Student: The target is FAD synthase from Bacillales: MNISKDNELALSSSVVSIGAFDGLHKGHQTLIRQMAKRARELGVPSVVYTFDPPPRAYFQNQRVLTTVQEKLTLIERLNVDYTVIANFNEHYASRPPADFITELRLLGAREIWVGSDFRFGKGKEGCVDFLSRHFHVNIHPFVTCDQGERISSTRIRKLLKNNDWLKVHQLLGRQSLETIDA

The starting design is a 93-residue minibinder: SAYLVFPRRLTPRELNVEGFRVLRDWLQGRTAEDEARLREVIAEQRRKVRAARRAAGGRSSPAVSHMADKADAFEAVLEGEPPEDHLWFPFSD

A model of the two together, with the target as the first chain:
């Protein structure tokens, strides 16, 4: 898998998934696998576009579930061709929306794949409308647990606070969390 | 950083970047001091928008409209709305 920073990768064509992907939970894995499958069907590279740190961690001191290295290892196991890691800081946050569109065009994005919780500016409908003017956008539905509740990084952080490790592992689809407790 | 109230006049670019640092500090600490700094950022953003519109005879460029939108977004977040519904960078969970 090839790893690049924001504004360093240029491709003629690709399928791109965008997200913080903190924890790489079952919902993230499903989205990325389906995006990578679509890229193979089209005969183009698959790209994961992610952040270091996650935007919520930068603004709100939110607990980070996975290190950048752990995230990259997990993404590589999903058969992704490229990962772009955007350095998230006040300079990145200050960019106009058009700069993000230009960056995605340089990636050759034929399709953009996002979760149904994705936000970029004017709420869910406003951000989808804005991106759809420039790209074909696929919104992936929420993945739910056996109890019918949405799998999310926020929910995993709450379960960690309550030491519900069995449920955490179920939502992550893996056991790996000795280092998270430290 | 110990950012009181702009120690000097900031350029529009500097205000754009420093505004996000002030927003971050307020979101993390929720102190009255950081709230006051954020209100001053919003006020300065709005002053720069008004000045630019006056210089252009009432017209607004995309850049001026973006600055006005950012001031509105910062104010909405200050008033308790979720950042992910207002800020022009990706959020996901």

Where do they meet?

Tutor: Every structure and outcome here is a prediction, with no measurement behind it. The binder's helix 1 lies against target Y58, F59 and the stretch from E90 to S94, while helix 3 touches target P96. The binder's tail, E84 to D93, follows the target loop around G121, fills a hydrophobic pocket and ends beside target S153, T154 and R157.

Student: Trial 1 makes the binder mutations F20I and F89V. What do those rings touch, and how does it fare?

Tutor: F20, in helix 1, rests on target F59, E90, A93 and S94; F89, in the tail, on target P55, F59, F88 and A93. The pair comes out far behind in the prediction, so the start remains the parent sequence. I20 only grazes target F59, V89 keeps target F59 and F88, and binder L87 loses its backbone hydrogen bond to target G121. In this background, shrinking both may loosen the fit.

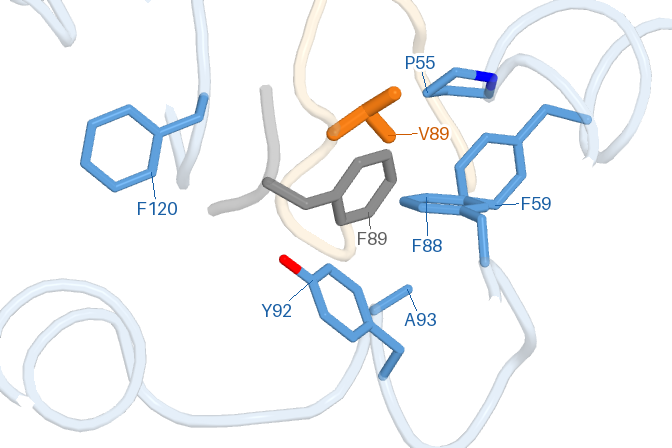
Binder F89V near target P55, F59 and F88, with the old side chain gray, the new one orange and target residues blue. Each close-up shows one of several predicted models, with close polar atoms joined by dashes; a bond that most other predictions lack is treated as absent in the text.

Student: What about H66I with K70L, in helix 3?

Tutor: H66 leans on target P96, and K70 just brushes target S94. This is a predicted gain, and both mutations enter the parent sequence. I66 still meets target P96, L70 has no stable contact, and binder D85 reaches target K124. These small shifts don't clearly explain the gain or single out either mutation.

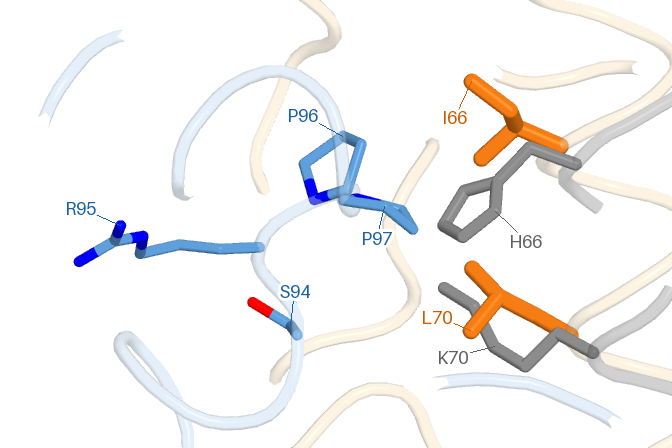
Binder H66I and K70L beside target S94 to P97.

Student: Trial 3 combines F6Y and D93T. What happens?

Tutor: F6, in a loop, has no lasting target contact. D93 hydrogen-bonds with target H25, H28, D117, S153 and T154 and forms a salt bridge with R157. The predicted loss is large, and neither mutation stays. The variant cannot be placed reliably; removing the acidic side chain plausibly frees the tail's end, though F6Y may contribute.

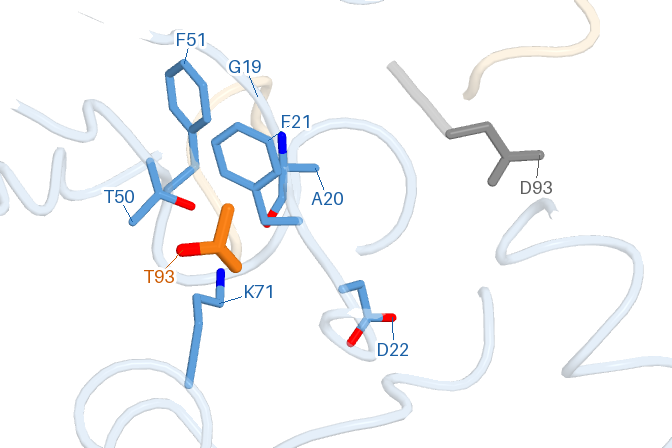
Binder D93T, overlaid on the earlier pose, near target G19, A20 and F21.

Student: And R24A with Q28E, in helix 1?

Tutor: R24 lies against target Y58 and F59. Q28 hydrogen-bonds to the target's Y58 backbone and touches its F59 and N61. This variant falls far behind in the prediction and is dropped. No dependable pose emerges. Alanine probably strips away packing, and glutamate lacks glutamine's hydrogen-bond donor, but their effects aren't separated.

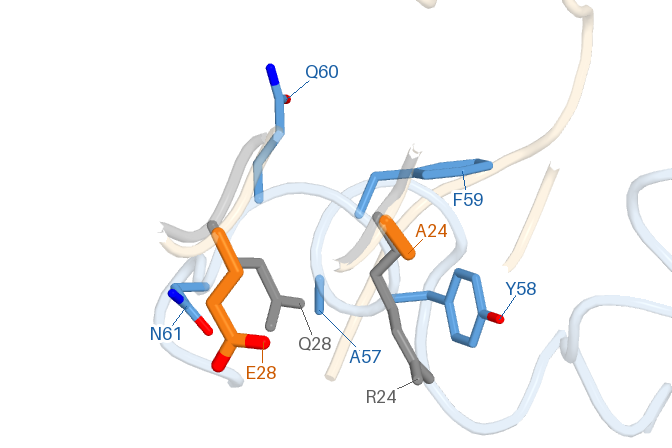
Binder R24A and Q28E, overlaid on the earlier pose, near target Y58, F59 and N61.

Student: What does F89P do alone?

Tutor: In the parent sequence, F89 contacts target P55, F59 and F88. The prediction comes out about level, so phenylalanine stays. P89 meets target F51, F88 and Y92, while binder P90 loses target F51. The pocket seems able to trade one set of hydrophobic contacts for another.

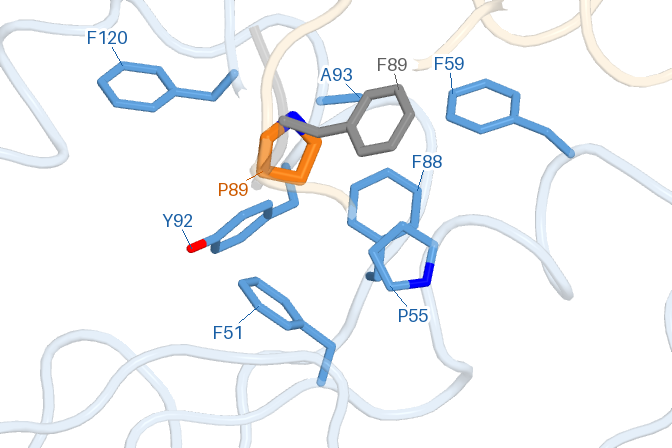
Binder F89P among target F51, F88 and Y92.

Student: Trial 6 is F20I by itself. How does it compare?

Tutor: F20 still covers target F59, E90, A93 and S94. Isoleucine comes out ahead in the prediction and is carried forward. It keeps those partners and adds target Y58, while binder I66 and L70 reach target R95 and S94, respectively. A more compact side chain may let both helices settle closer. Its poorer fit in trial 1 suggests that the surrounding sequence matters.

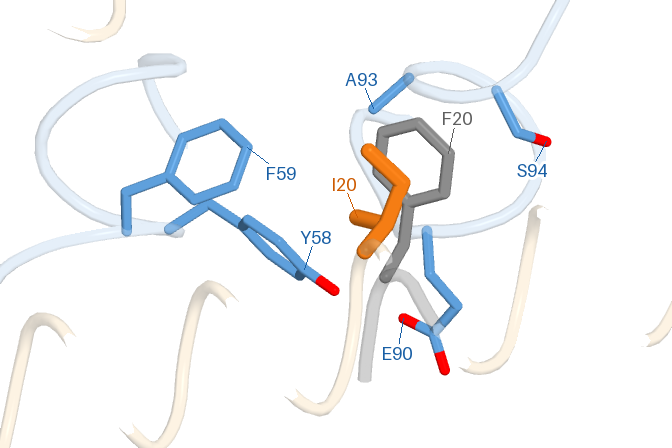
Binder F20I beside target Y58, F59, E90, A93 and S94.

Student: What follows from R13K with D93E?

Tutor: R13, in helix 1, hardly reaches target H91. D93 has its hydrogen-bond network and salt bridges to target R56 and R157. There is little predicted change, and neither is adopted. K13 holds no contact. E93 loses target H25 and R157 but keeps the R56 bridge and bonds to H28, D117, S153 and T154, so the longer acid apparently preserves enough of the anchor.

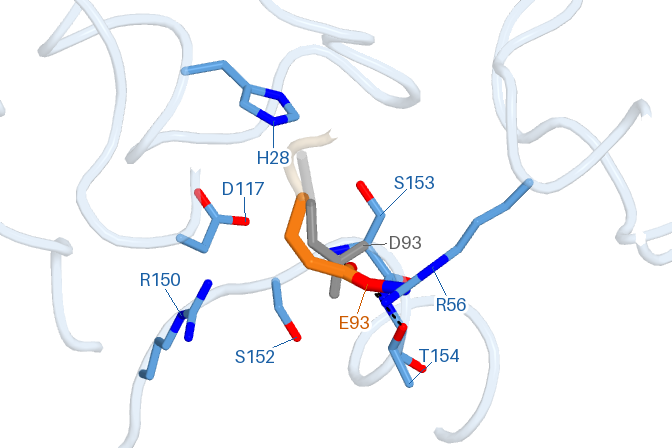
Binder D93E near target H28, R56, S153 and T154.

Student: Trial 8 pairs F6D with F89V. Where does that land?

Tutor: F6 has no regular partner, while F89 now touches target P55, F59, F88, Y92 and A93. The result is a predicted gain, and both join the parent sequence. D6 stays off the interface, V89 retains target P55, F88 and A93, and binder D93 adds target S152. The tail may seat differently, but neither mutation can take sole credit. Notice that the pair from trial 1 is now present, in a different background.

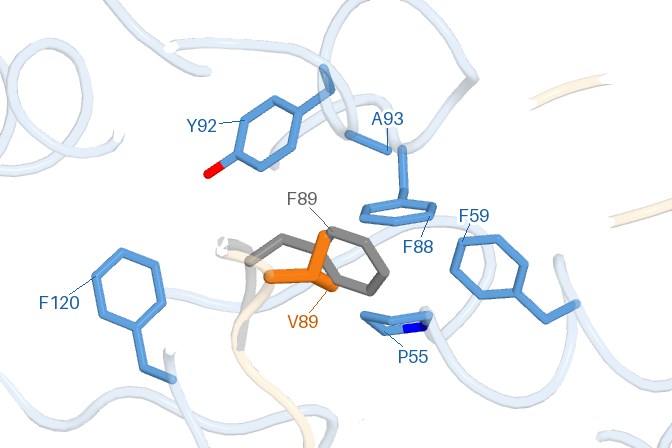
Binder F89V among target P55, F88 and A93.

Student: How about E84D and D93Y, at opposite ends of the tail?

Tutor: E84 forms a salt bridge with target R56 and touches R119; D93 holds target H25, D117, S152 to T154, and R157. A large predicted loss leaves the parent sequence unchanged. D84 keeps the bridge, but Y93 lies against target G27, H28, L31, G115 and D117 without the old polar bonds. Losing that network is the likelier cause, though the trial doesn't isolate it.

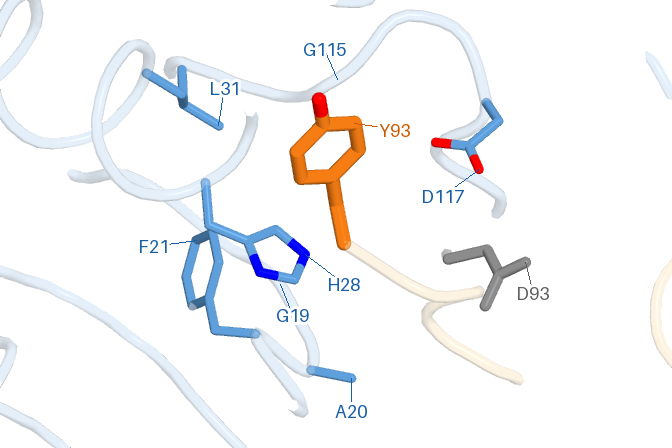
Binder D93Y near target H28, L31, G115 and D117, with the old binder overlaid on the new pose.

Student: And D69Q, in helix 3?

Tutor: D69 makes no persistent contact with the target. The prediction is essentially unchanged, and the mutation is left out. Q69 finds no partner either, which probably explains why removing the charge matters little.

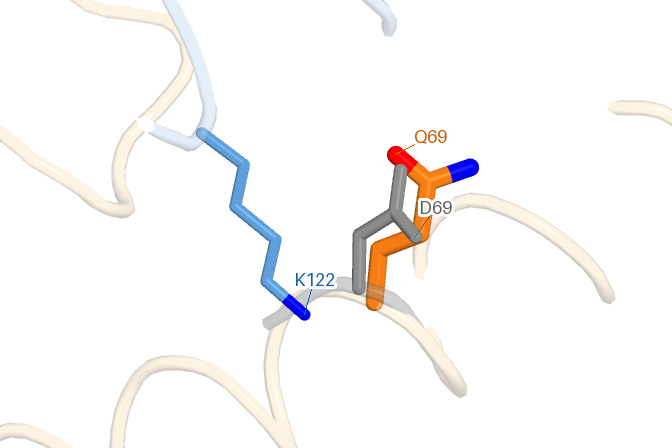
Binder D69Q with target K122.

Student: Trial 11 brings Q28L and I66K. What is the result?

Tutor: Q28 bonds to the target's Y58 backbone and touches its F59 and N61, while I66 rests on target R95 and P96. The pair comes out far behind in the prediction and is discarded. Its placement is too uncertain to read contacts. Leucine's side chain cannot hydrogen-bond, and lysine would bring positive charge near target R95; either could be responsible.

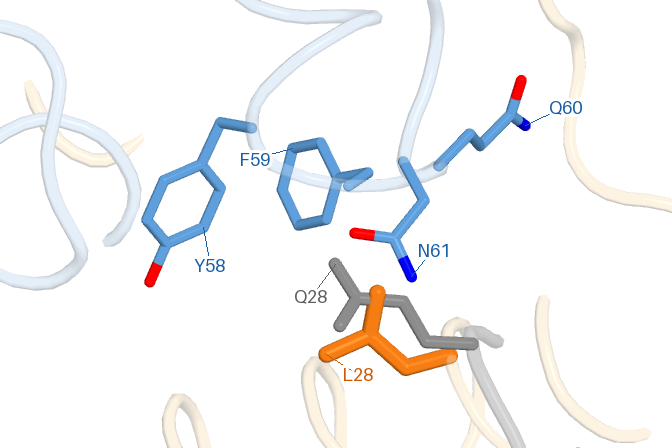
Binder Q28L, overlaid on the earlier pose, beside target Y58 to N61.

Student: What if I66H comes with V89I?

Tutor: I66 contacts target R95 and P96, and V89 contacts target P55, F88 and A93. The prediction is roughly a tie, so the parent sequence stands. H66 adds hydrogen bonds to the target backbone at S94 and R95, and I89 adds target F59. However, binder I20 loses target Y58 and binder L70 loses target S94, so the changes may cancel.

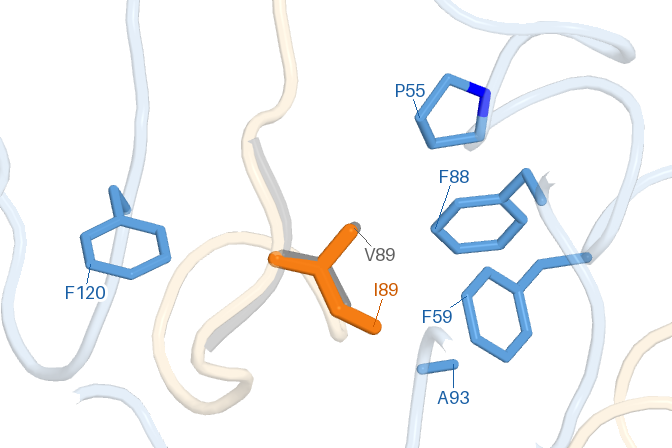
Binder V89I among target P55, F59, F88 and A93.

Student: Trial 13 is H86Q, in the tail. How does it do?

Tutor: H86 only skims target G121 and K122. The mutation brings a large predicted loss and is not kept. No reliable pose results, and such light contacts don't explain why. Histidine might help shape the tail.

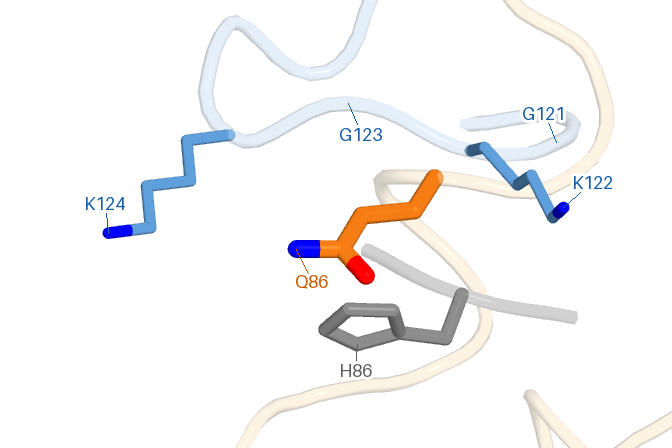
Binder H86Q, overlaid on the earlier pose, near target G121 to K124.

Student: And next door, D85H?

Tutor: D85 has a salt bridge to target R119 and a backbone hydrogen bond to target G123. This comes out about even in the prediction, and aspartate stays. H85 keeps the backbone bond and lies against target R119, suggesting that packing can stand in for the charge pair.

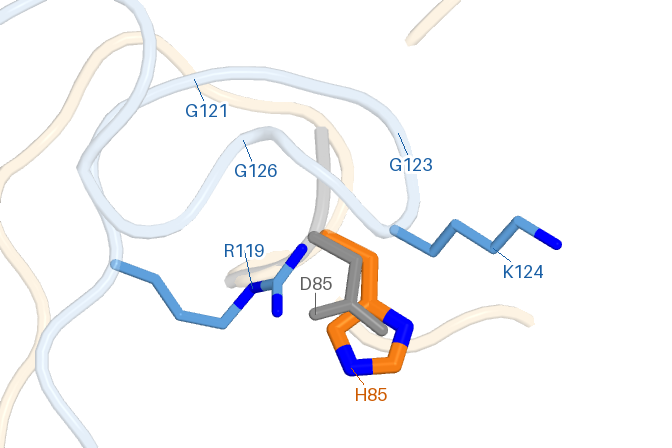
Binder D85H beside target R119 and G123.

Student: What comes of V17R with D69P?

Tutor: V17, in helix 1, sits on target E90 and H91, while D69 has no steady partner. The variant comes out behind in the prediction and is set aside. R17 keeps both contacts and hydrogen-bonds to target H91. P69 remains unengaged, but binder I66 and L70 lose target R95 and S94. Proline may distort helix 3, although a cost from arginine can't be excluded.

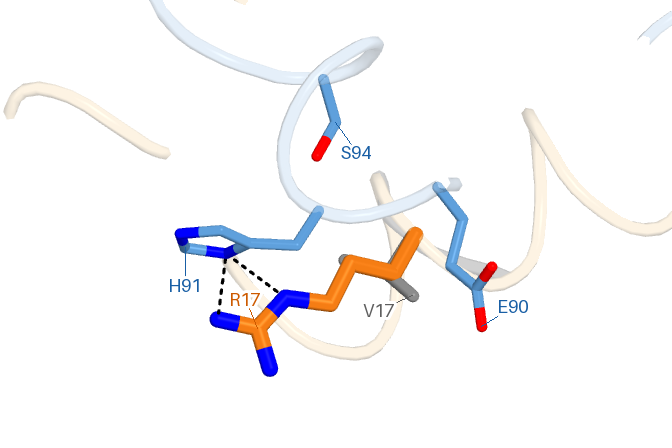
Binder V17R near target E90, H91 and S94.

Student: Trial 16 combines I66H and W88G. How does that turn out?

Tutor: I66 touches target R95 and P96, and W88 nestles among target P97, F120, G121 and F130. The predicted loss is large, and neither mutation is retained. The variant has no trustworthy placement. Since H66 is tolerated in trial 12, the likelier cause is replacing a broad aromatic ring with flexible glycine.

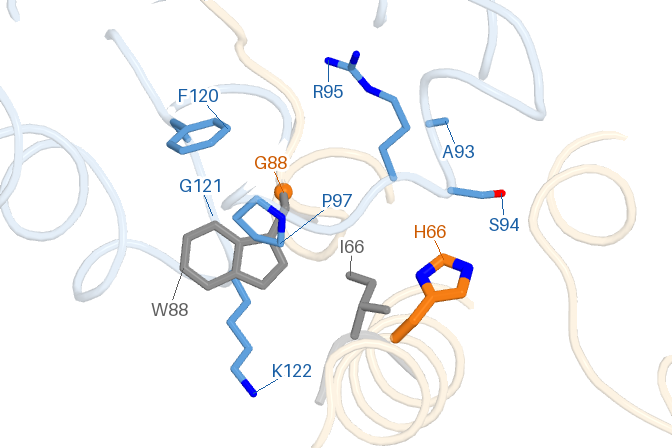
Binder W88G and I66H, overlaid on the earlier pose, near target R95, P97, F120 and G121.

Student: Which design is best overall?

Tutor: The one from trial 8, carrying F6D, F20I, H66I, K70L and F89V. It comes out far ahead of the start in the prediction, with a confidently modelled interface: SAYLVDPRRLTPRELNVEGIRVLRDWLQGRTAEDEARLREVIAEQRRKVRAARRAAGGRSSPAVSIMADLADAFEAVLEGEPPEDHLWVPFSD

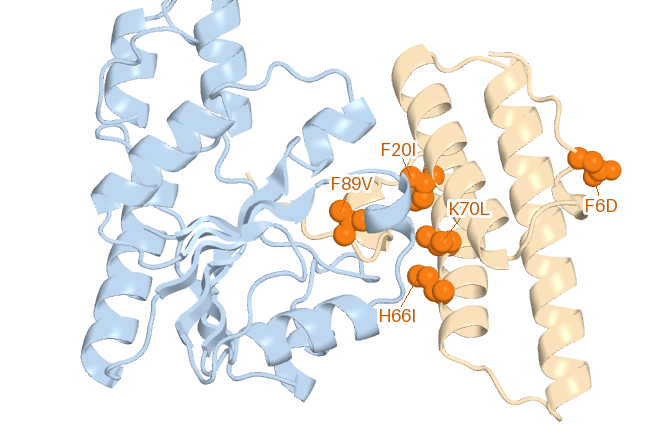
The whole final complex, with the target pale blue, the binder pale orange and side chains that differ from the start as orange spheres.

Student: So what does this target want from a binder?

Tutor: The predictions favor a tail that pairs its backbone with target R119, G121 and G123 and buries binder W88, V89, P90 and F91 against hydrophobic surfaces. Position 89 accepts several nonpolar shapes, depending on background. Binder E84 supplies an acid for target R56, and an acid at binder position 93, aspartate or glutamate, suits the site around target S153 and T154.

On helix 1, they favor compact hydrophobic packing from V17 and I20, with R21 pairing with target E90 and binder R24, L27 and Q28 gathered around target F59. On helix 3, I66 and L70 suit target S94 to P96, though histidine can serve at 66.

They disfavor H86Q. With less certainty, because the mutations come in pairs, they also argue against losing the binder's W88 ring or terminal acidic side chain, replacing its R24 or Q28, or putting lysine at 66 or proline in helix 3.